# Mutating a minibinder against an Actinomycetes polyketide cyclase

The target is a polyketide cyclase / dehydrase and lipid transport protein from Actinomycetes.

Target sequence: MSTITESVDVAVPVSTAYNQWTQFETFPRFMEGVEEIRQLDATHTHWVTKIGGVTREFDAKITEQIPDERVAWHSEGKPDHGGVVTFHRLDEKTTRVTAQMEIDPEGFAENVADKVGILNHRVKGDMKRFKEFIEERGGRETGAWRGEVDASPQAPPPPQPPPSMY

Starting binder: DDDDDDEEFKEFLKELAEYFKKKISSEENKKEAQKILNYALKNFDDFDFFSFPIFFKQLFELLSN

Structure prediction before any mutation:
């Protein structure tokens, strides 16, 4: 299984970025190829995708929602599709959003593995549509200090890339 | 995007098209794969980080009969 990973810094508080990513029904506004998502219940969504006049539908389960840290989902059935989005607070008004998306359900990478580098290079920095969307919405107040201390003794996961922050 | 990156990506899409044409057994699914791949070639400027997972999922569904 191969994934693509990219980060973008957005000029919104971490709670705003996280809250936006829990609104699955808004994903079509920045995910080209996704025509509609309907939230069926707290953890199940229905996706309608359309590319080149070809329409497909599938269901996906929301597998993680950890406030201000992480949102994850994974398709039910085959082929697999999933995404993980993590959030790193850079300051009171700026967040680094890191997305990791599956691009190779089983079998594809064996025949085109040396070409995946072309794909990764092509998509690098290609989150401008999402950045524009979330920054235009960024006027909603969310209470940036609402980050609650959970019972976990583990270090917070958001500071994943500490060495090249500046 | 620069012209050099666009040409490599177009070549990648063409190679991908040949791969799926060899792997798909159904003539109807070959036609649908061609529509998806032609769309990506024609609209590659709109093809971004979030489009690729959806694009690949639709193509791979055509391999599963």
């Amino acid at each position: 299984m191969s994934t693509i990973t990219e980060s973008v810094d957005v000029a919104v508080p971490v709670s705003t970025a996280y809250n936006q990513w829990t609104q699955f029904e808004t994903f079509p506004r920045f995910m080209e190829g996704v025509e509609e998502i309907r939230q069926l219940d707290a953890t199940h969504t229905h996706w309608v995708t359309k590319i080149g006049g070809v329409t497909r539908e599938f269901d996906a389960k929301i597998t993680e929602q950890i406030p201000d840290e992480r949102v994850a989902w994974h398709s039910e059935g085959k082929p697999d599709h999933g995404g993980v989005v993590t959030f790193h607070r850079l300051d009171e008004k700026t967040t680094r959003v890191t997305a990791q998306m599956e691009i190779d359900p089983e079998g594809f990478a064996e025949n085109v593995a040396d070409k995946v580098g072309i794909l990764n290079h092509r998509v690098k920095g290609d989150m401008k549509r999402f950045k524009e969307f979330i920054e235009e919405r960024g006027g909603r107040e969310t209470g940036a200090w609402r980050g609650e201390v959970d019972a976990s003794p583990q270090a917070p996961p958001p500071p994943q890339p500490p060495p090249s922050m500046y | 995007d620069d012209d050099d990156d666009d040409e490599e990506f177009k070549e990648f899409l063409k190679e991908l098209a040949e791969y799926f044409k060899k792997k798909i057994s159904s003539e109807e699914n070959k036609k649908e794969a061609q529509k998806i791949l032609n769309y990506a070639l024609k609209n590659f400027d709109d093809f971004d980080f979030f489009s690729f997972p959806i694009f690949f999922k639709q193509l791979f569904e055509l391999l599963s009969n």

Every structure and binding outcome here is a computed prediction, untested by experiment.

## D6R + F9P + Y19S + F20D

How does this variant bind compared with the starting design? It is predicted to bind far more weakly, with no reliable pose. In the binder's first helix, F9 originally rests against target R122, and Y19 against target F108. Losing those rings and putting proline in a helix may both hurt. The start remains the working design.

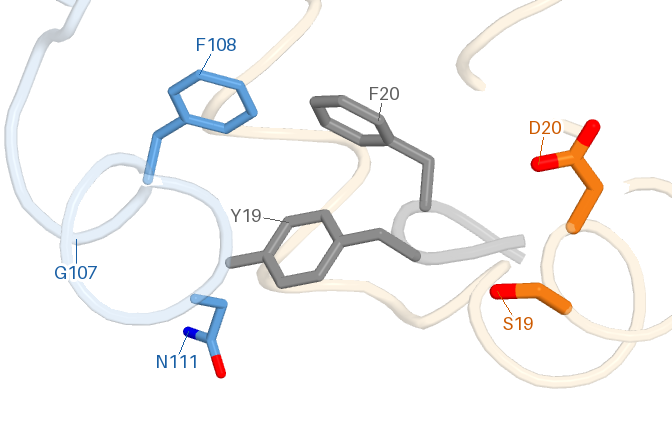
Y19S + F20D laid onto the earlier pose, with old side chains gray, new ones orange, and target G107, F108 and N111 blue. Throughout, dashed lines are the polar contacts of just the one model drawn; the description keeps to bonds found in a majority of the models.

## F9I + E61Q

Does F9I + E61Q hold the target more tightly? In the prediction, yes, and both mutations are kept. Binder I9 still touches target R122. In helix 3, Q61 trades a salt bridge with target R56 for a hydrogen bond to the target's E57 backbone. An amide can donate hydrogen bonds where glutamate cannot, though either mutation could explain the gain.

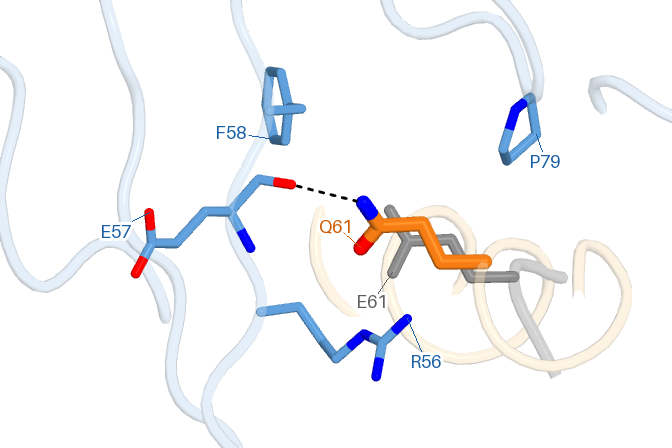
E61Q beside target R56, E57, F58 and P79.

## D6E + E32Y + F49M + N65Q

Do these mutations affect binding? Predicted binding weakens sharply, leaving no dependable pose, and they are discarded. Binder D6 and E32 form salt bridges with target R122 and R56 respectively, while F49 lies against target I4, A99 and M101. Disturbing these sites together may be too much.

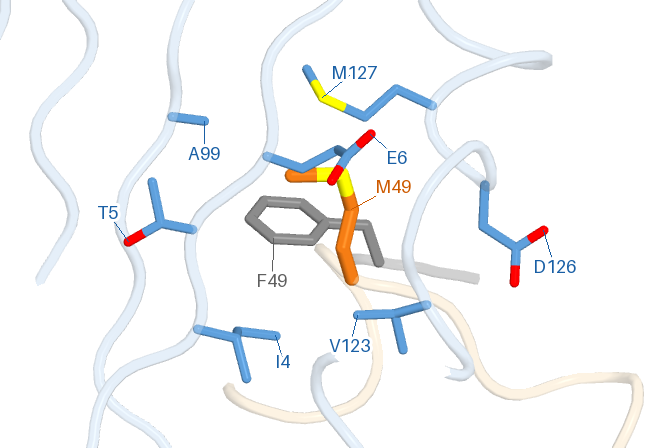
F49M laid onto the earlier pose near target I4, A99 and M127.

## E15G

Is E15G bad news for binding? It is predicted to be neither good nor bad, and is not kept. In the working design, E15 of helix 1 has no stable partner, and glycine only grazes target N111, so there is apparently little to lose.

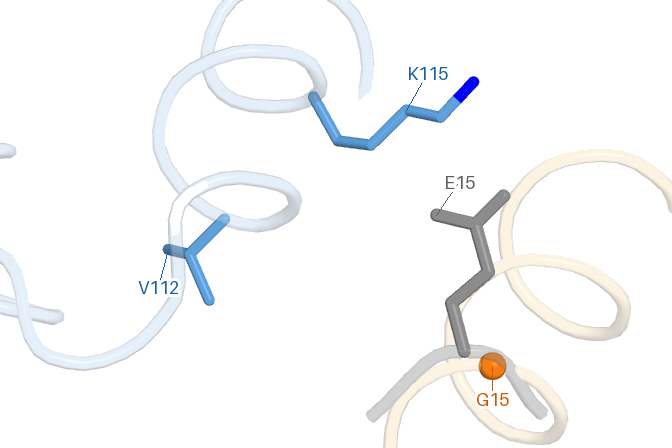
E15G near target V112 and K115.

## F49I

How does the F49I variant compare with the working design? Its modelled binding is about the same, so F49 stays. At the start of binder helix 3, isoleucine keeps the contacts with target I4, T5, E6, A99 and M101 but no longer reaches D126 or M127. A smaller hydrophobic side chain seems sufficient.

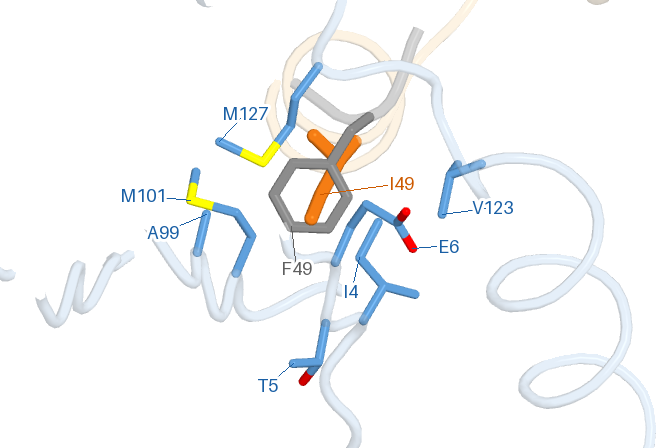
F49I among target I4, T5, E6, A99 and M101.

## E32G + P53R

Does E32G + P53R tighten the binder's hold? No, its predicted grip loosens, and neither mutation is kept. In helix 2, glycine gives up the salt bridge to target R56 and most contact with V54. In helix 3, arginine retains target M101 but loses I4 and I103. A charge may suit this nonpolar patch poorly, although glycine could equally be responsible.

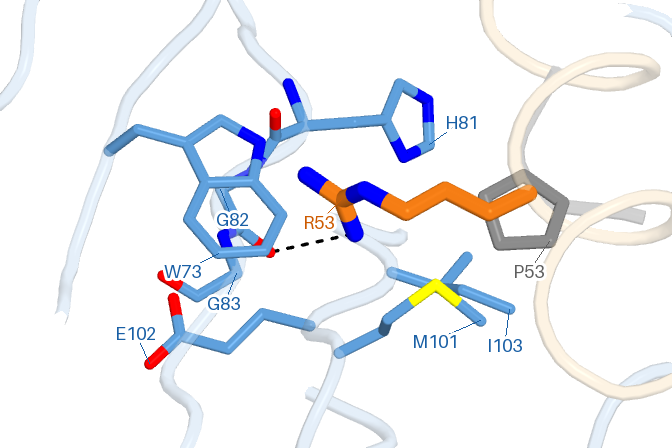
P53R near target W73, H81, M101 and I103.

## D6Y + F44K + I54L + F56I

Does this combination change binding? Computed binding falls steeply, with no trustworthy pose, so the working design stands. D6Y removes the charge that pairs with target R122, and F44K puts a charge beside target L119. The others reshape side chains that meet target V34 and W47 (binder I54) and target I103 and L119 (binder F56). Any could contribute.

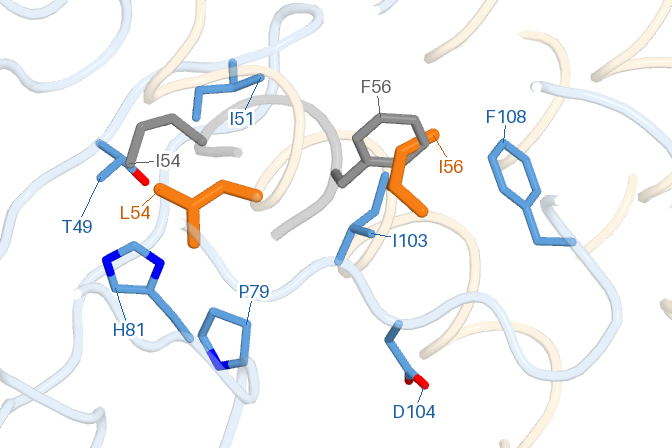
I54L + F56I with target T49, I51, I103 and F108.

## F12E + F44P + D48E + F60M

Are these mutations bad news for binding? Yes, very bad in the prediction: no convincing pose emerges, and they are dropped. Binder F12 lies against target F108, V112, K115 and L119, a largely hydrophobic surface that probably disfavors glutamate. The variant also loses the F44 ring at target L119 and the F60 ring at target P79 and F108.

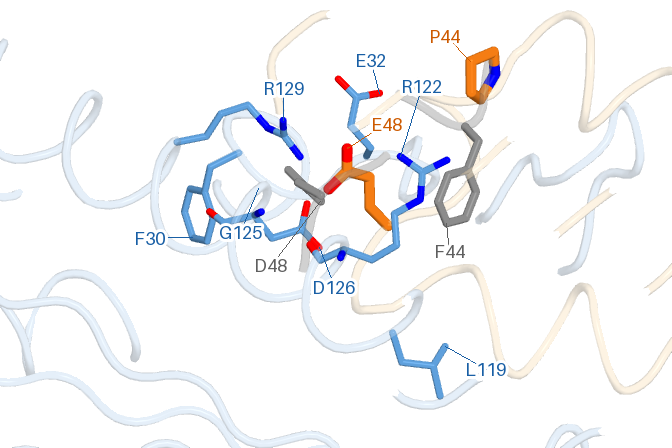
D48E + F44P near target L119, R122, D126 and R129.

## P53W

How does the P53W variant bind relative to the working design? It is predicted to bind more tightly and is carried forward. Proline touches target I4, M101 and I103. Tryptophan keeps M101, reaches target W47, W73 and G82, and hydrogen-bonds to the target's E102 backbone. The large ring probably fills an aromatic pocket that proline leaves empty.

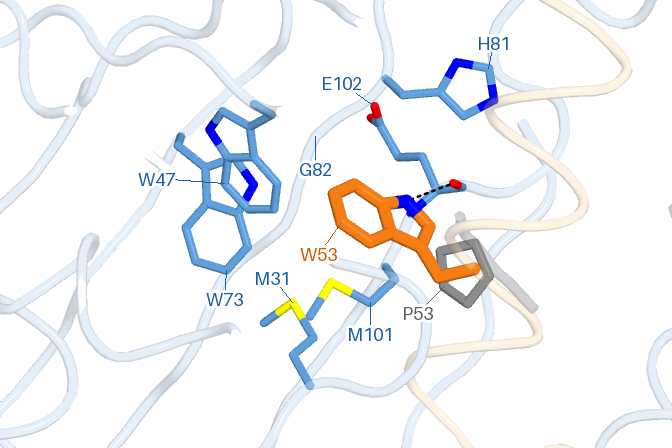
P53W among target W47, W73, G82, M101 and E102.

## K57I

Does K57I give a firmer hold? Its modelled grip stays similar, and K57 remains. Isoleucine, in binder helix 3, preserves packing against target F58 and H81 but loses hydrogen bonds to target S75 and the P79 backbone. Those bonds seem to add little overall.

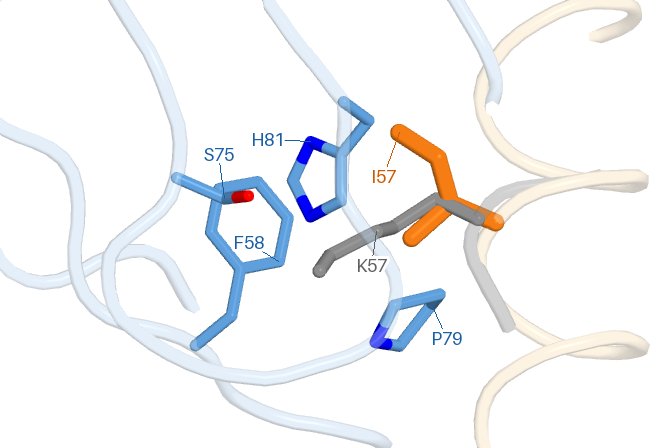
K57I beside target F58, S75, P79 and H81.

## Y19R + D46E + Q58R + L62F

Do these mutations alter binding? Predicted binding becomes much weaker, with no credible pose, and none is kept. Binder Q58 hydrogen-bonds to target T49 and the V54 backbone; arginine may break that arrangement and repel nearby target R56. Y19R also removes a ring from target F108 and A109, so the cause is uncertain.

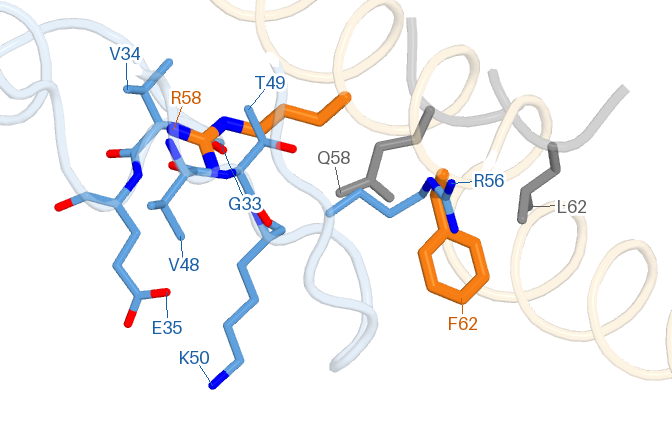
Q58R + L62F laid onto the earlier pose near target V34, T49 and R56.

## I9T + F50Y + F52L + Q58L

Is this set bad news for binding? Yes, predicted binding weakens, and the set is rejected. Binder L58 still touches target I51 and R56 but cannot make glutamine's hydrogen bonds, and T9 loses most of isoleucine's packing against target I118 and R122. These losses are plausible causes, since binder Y50 and L52 keep their previous partners and add others.

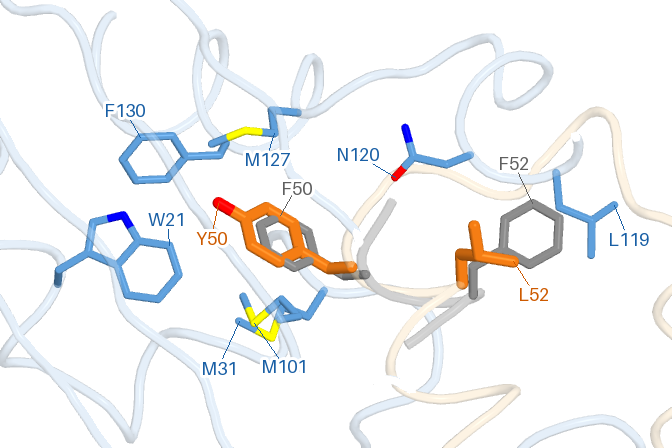
F50Y + F52L with target W21, M31, L119 and M127.

## E15A + L16T + F47A + F52L

How does this variant compare with the working design? It is expected to bind far more weakly and is set aside. The contacts do not explain so large a drop. Binder L52 still meets target V123, A15 touches target K115, and the backbone hydrogen bond from binder loop position 47 moves from target R122 to G125. Losing L16 and F47 might undermine the binder's own fold.

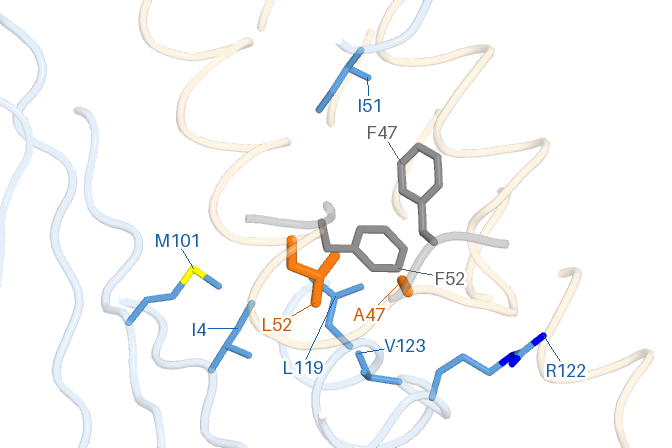
F52L + F47A near target L119, R122 and V123.

## D5Y

Does the D5Y variant hold on more tightly? Seemingly not: its predicted grip is similar, so D5 stays. Near the binder's N-terminus, a hydrogen bond to target H121 gives way to packing against target R122, apparently an even exchange.

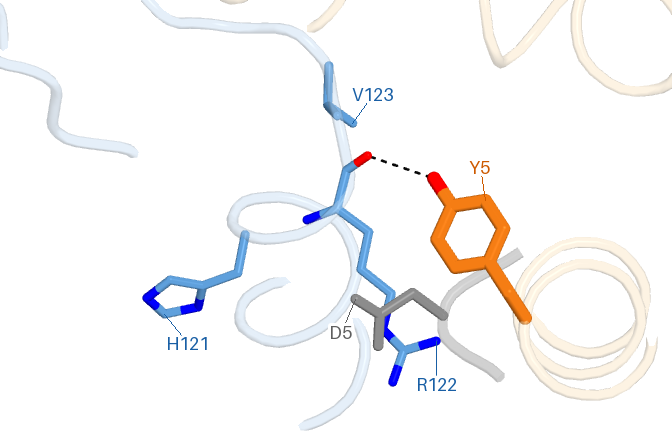
D5Y beside target H121, R122 and V123.

## F20M + E32D + Y39F + S64N

Does this combination affect binding? Computed binding improves, and the variant becomes the working design. Binder F39 still rests on target I51 and G52, N64 still meets target K78, and M20 has no regular target partner. The shorter D32 keeps target V54 but loses the R56 salt bridge. These local contacts leave the gain unexplained, although binder E11 and F12 newly engage target K115 and F108 respectively.

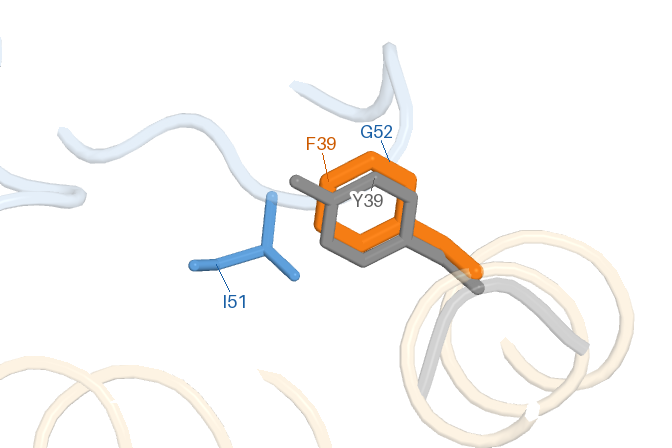
Y39F against target I51 and G52.

## F49I + S51T + K57I + N65D

Are these mutations bad news for binding? No, the prediction is good news, and all are kept. Binder T51 hydrogen-bonds to the backbone of target E32, where serine only packs. At the binder's C-terminus, D65 turns a glancing contact with target R56 into a salt bridge. F49I and K57I each make little difference alone in earlier designs, which points toward S51T, N65D or a combined effect.

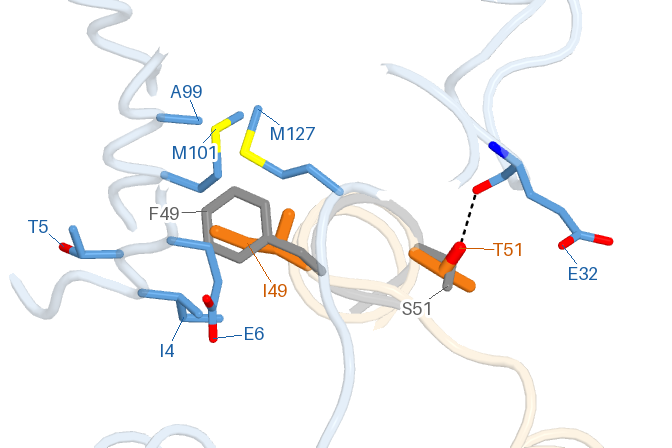
F49I + S51T with target I4, E6, E32 and M101.

## What the predictions favor

The best design carries F9I + F20M + E32D + Y39F + F49I + S51T + P53W + K57I + E61Q + S64N + N65D and is predicted to bind far better than the start.

Final binder: DDDDDDEEIKEFLKELAEYMKKKISSEENKKDAQKILNFALKNFDDFDIFTFWIFFIQLFQLLND

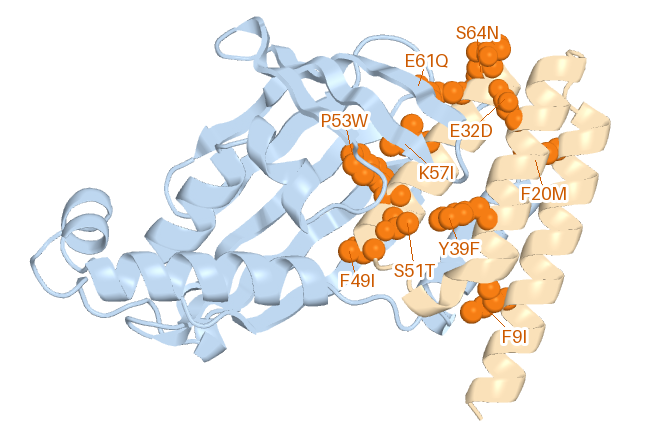
The whole final complex, with the target pale blue, the binder pale orange, and side chains that differ from the start as orange spheres.

The predictions favor a largely hydrophobic helix 3 as the center of the interface. The clearest preference is tryptophan at binder position 53, reaching target W47 and W73. Around it, binder F50, F52, I54, F56 and F60 cover mostly nonpolar surface, while positions 49 and 57 accept isoleucine. From the other helices, F12 meets target L119, Y19 meets target A109, and F39 meets target I51.

The favored designs also supply polar partners: binder Q58 for target T49 and the V54 backbone, Q61 and D65 for target R56, and T51 for the target's E32 backbone. None of these is tested alone.

The predictions argue against arginine at binder position 53, replacing Q58, shrinking F52, putting proline at 9 or 44, and exchanging the rings at 12, 19 or 44 for charged residues. These cautions come from combined mutations, so each is less certain than the preference for W53.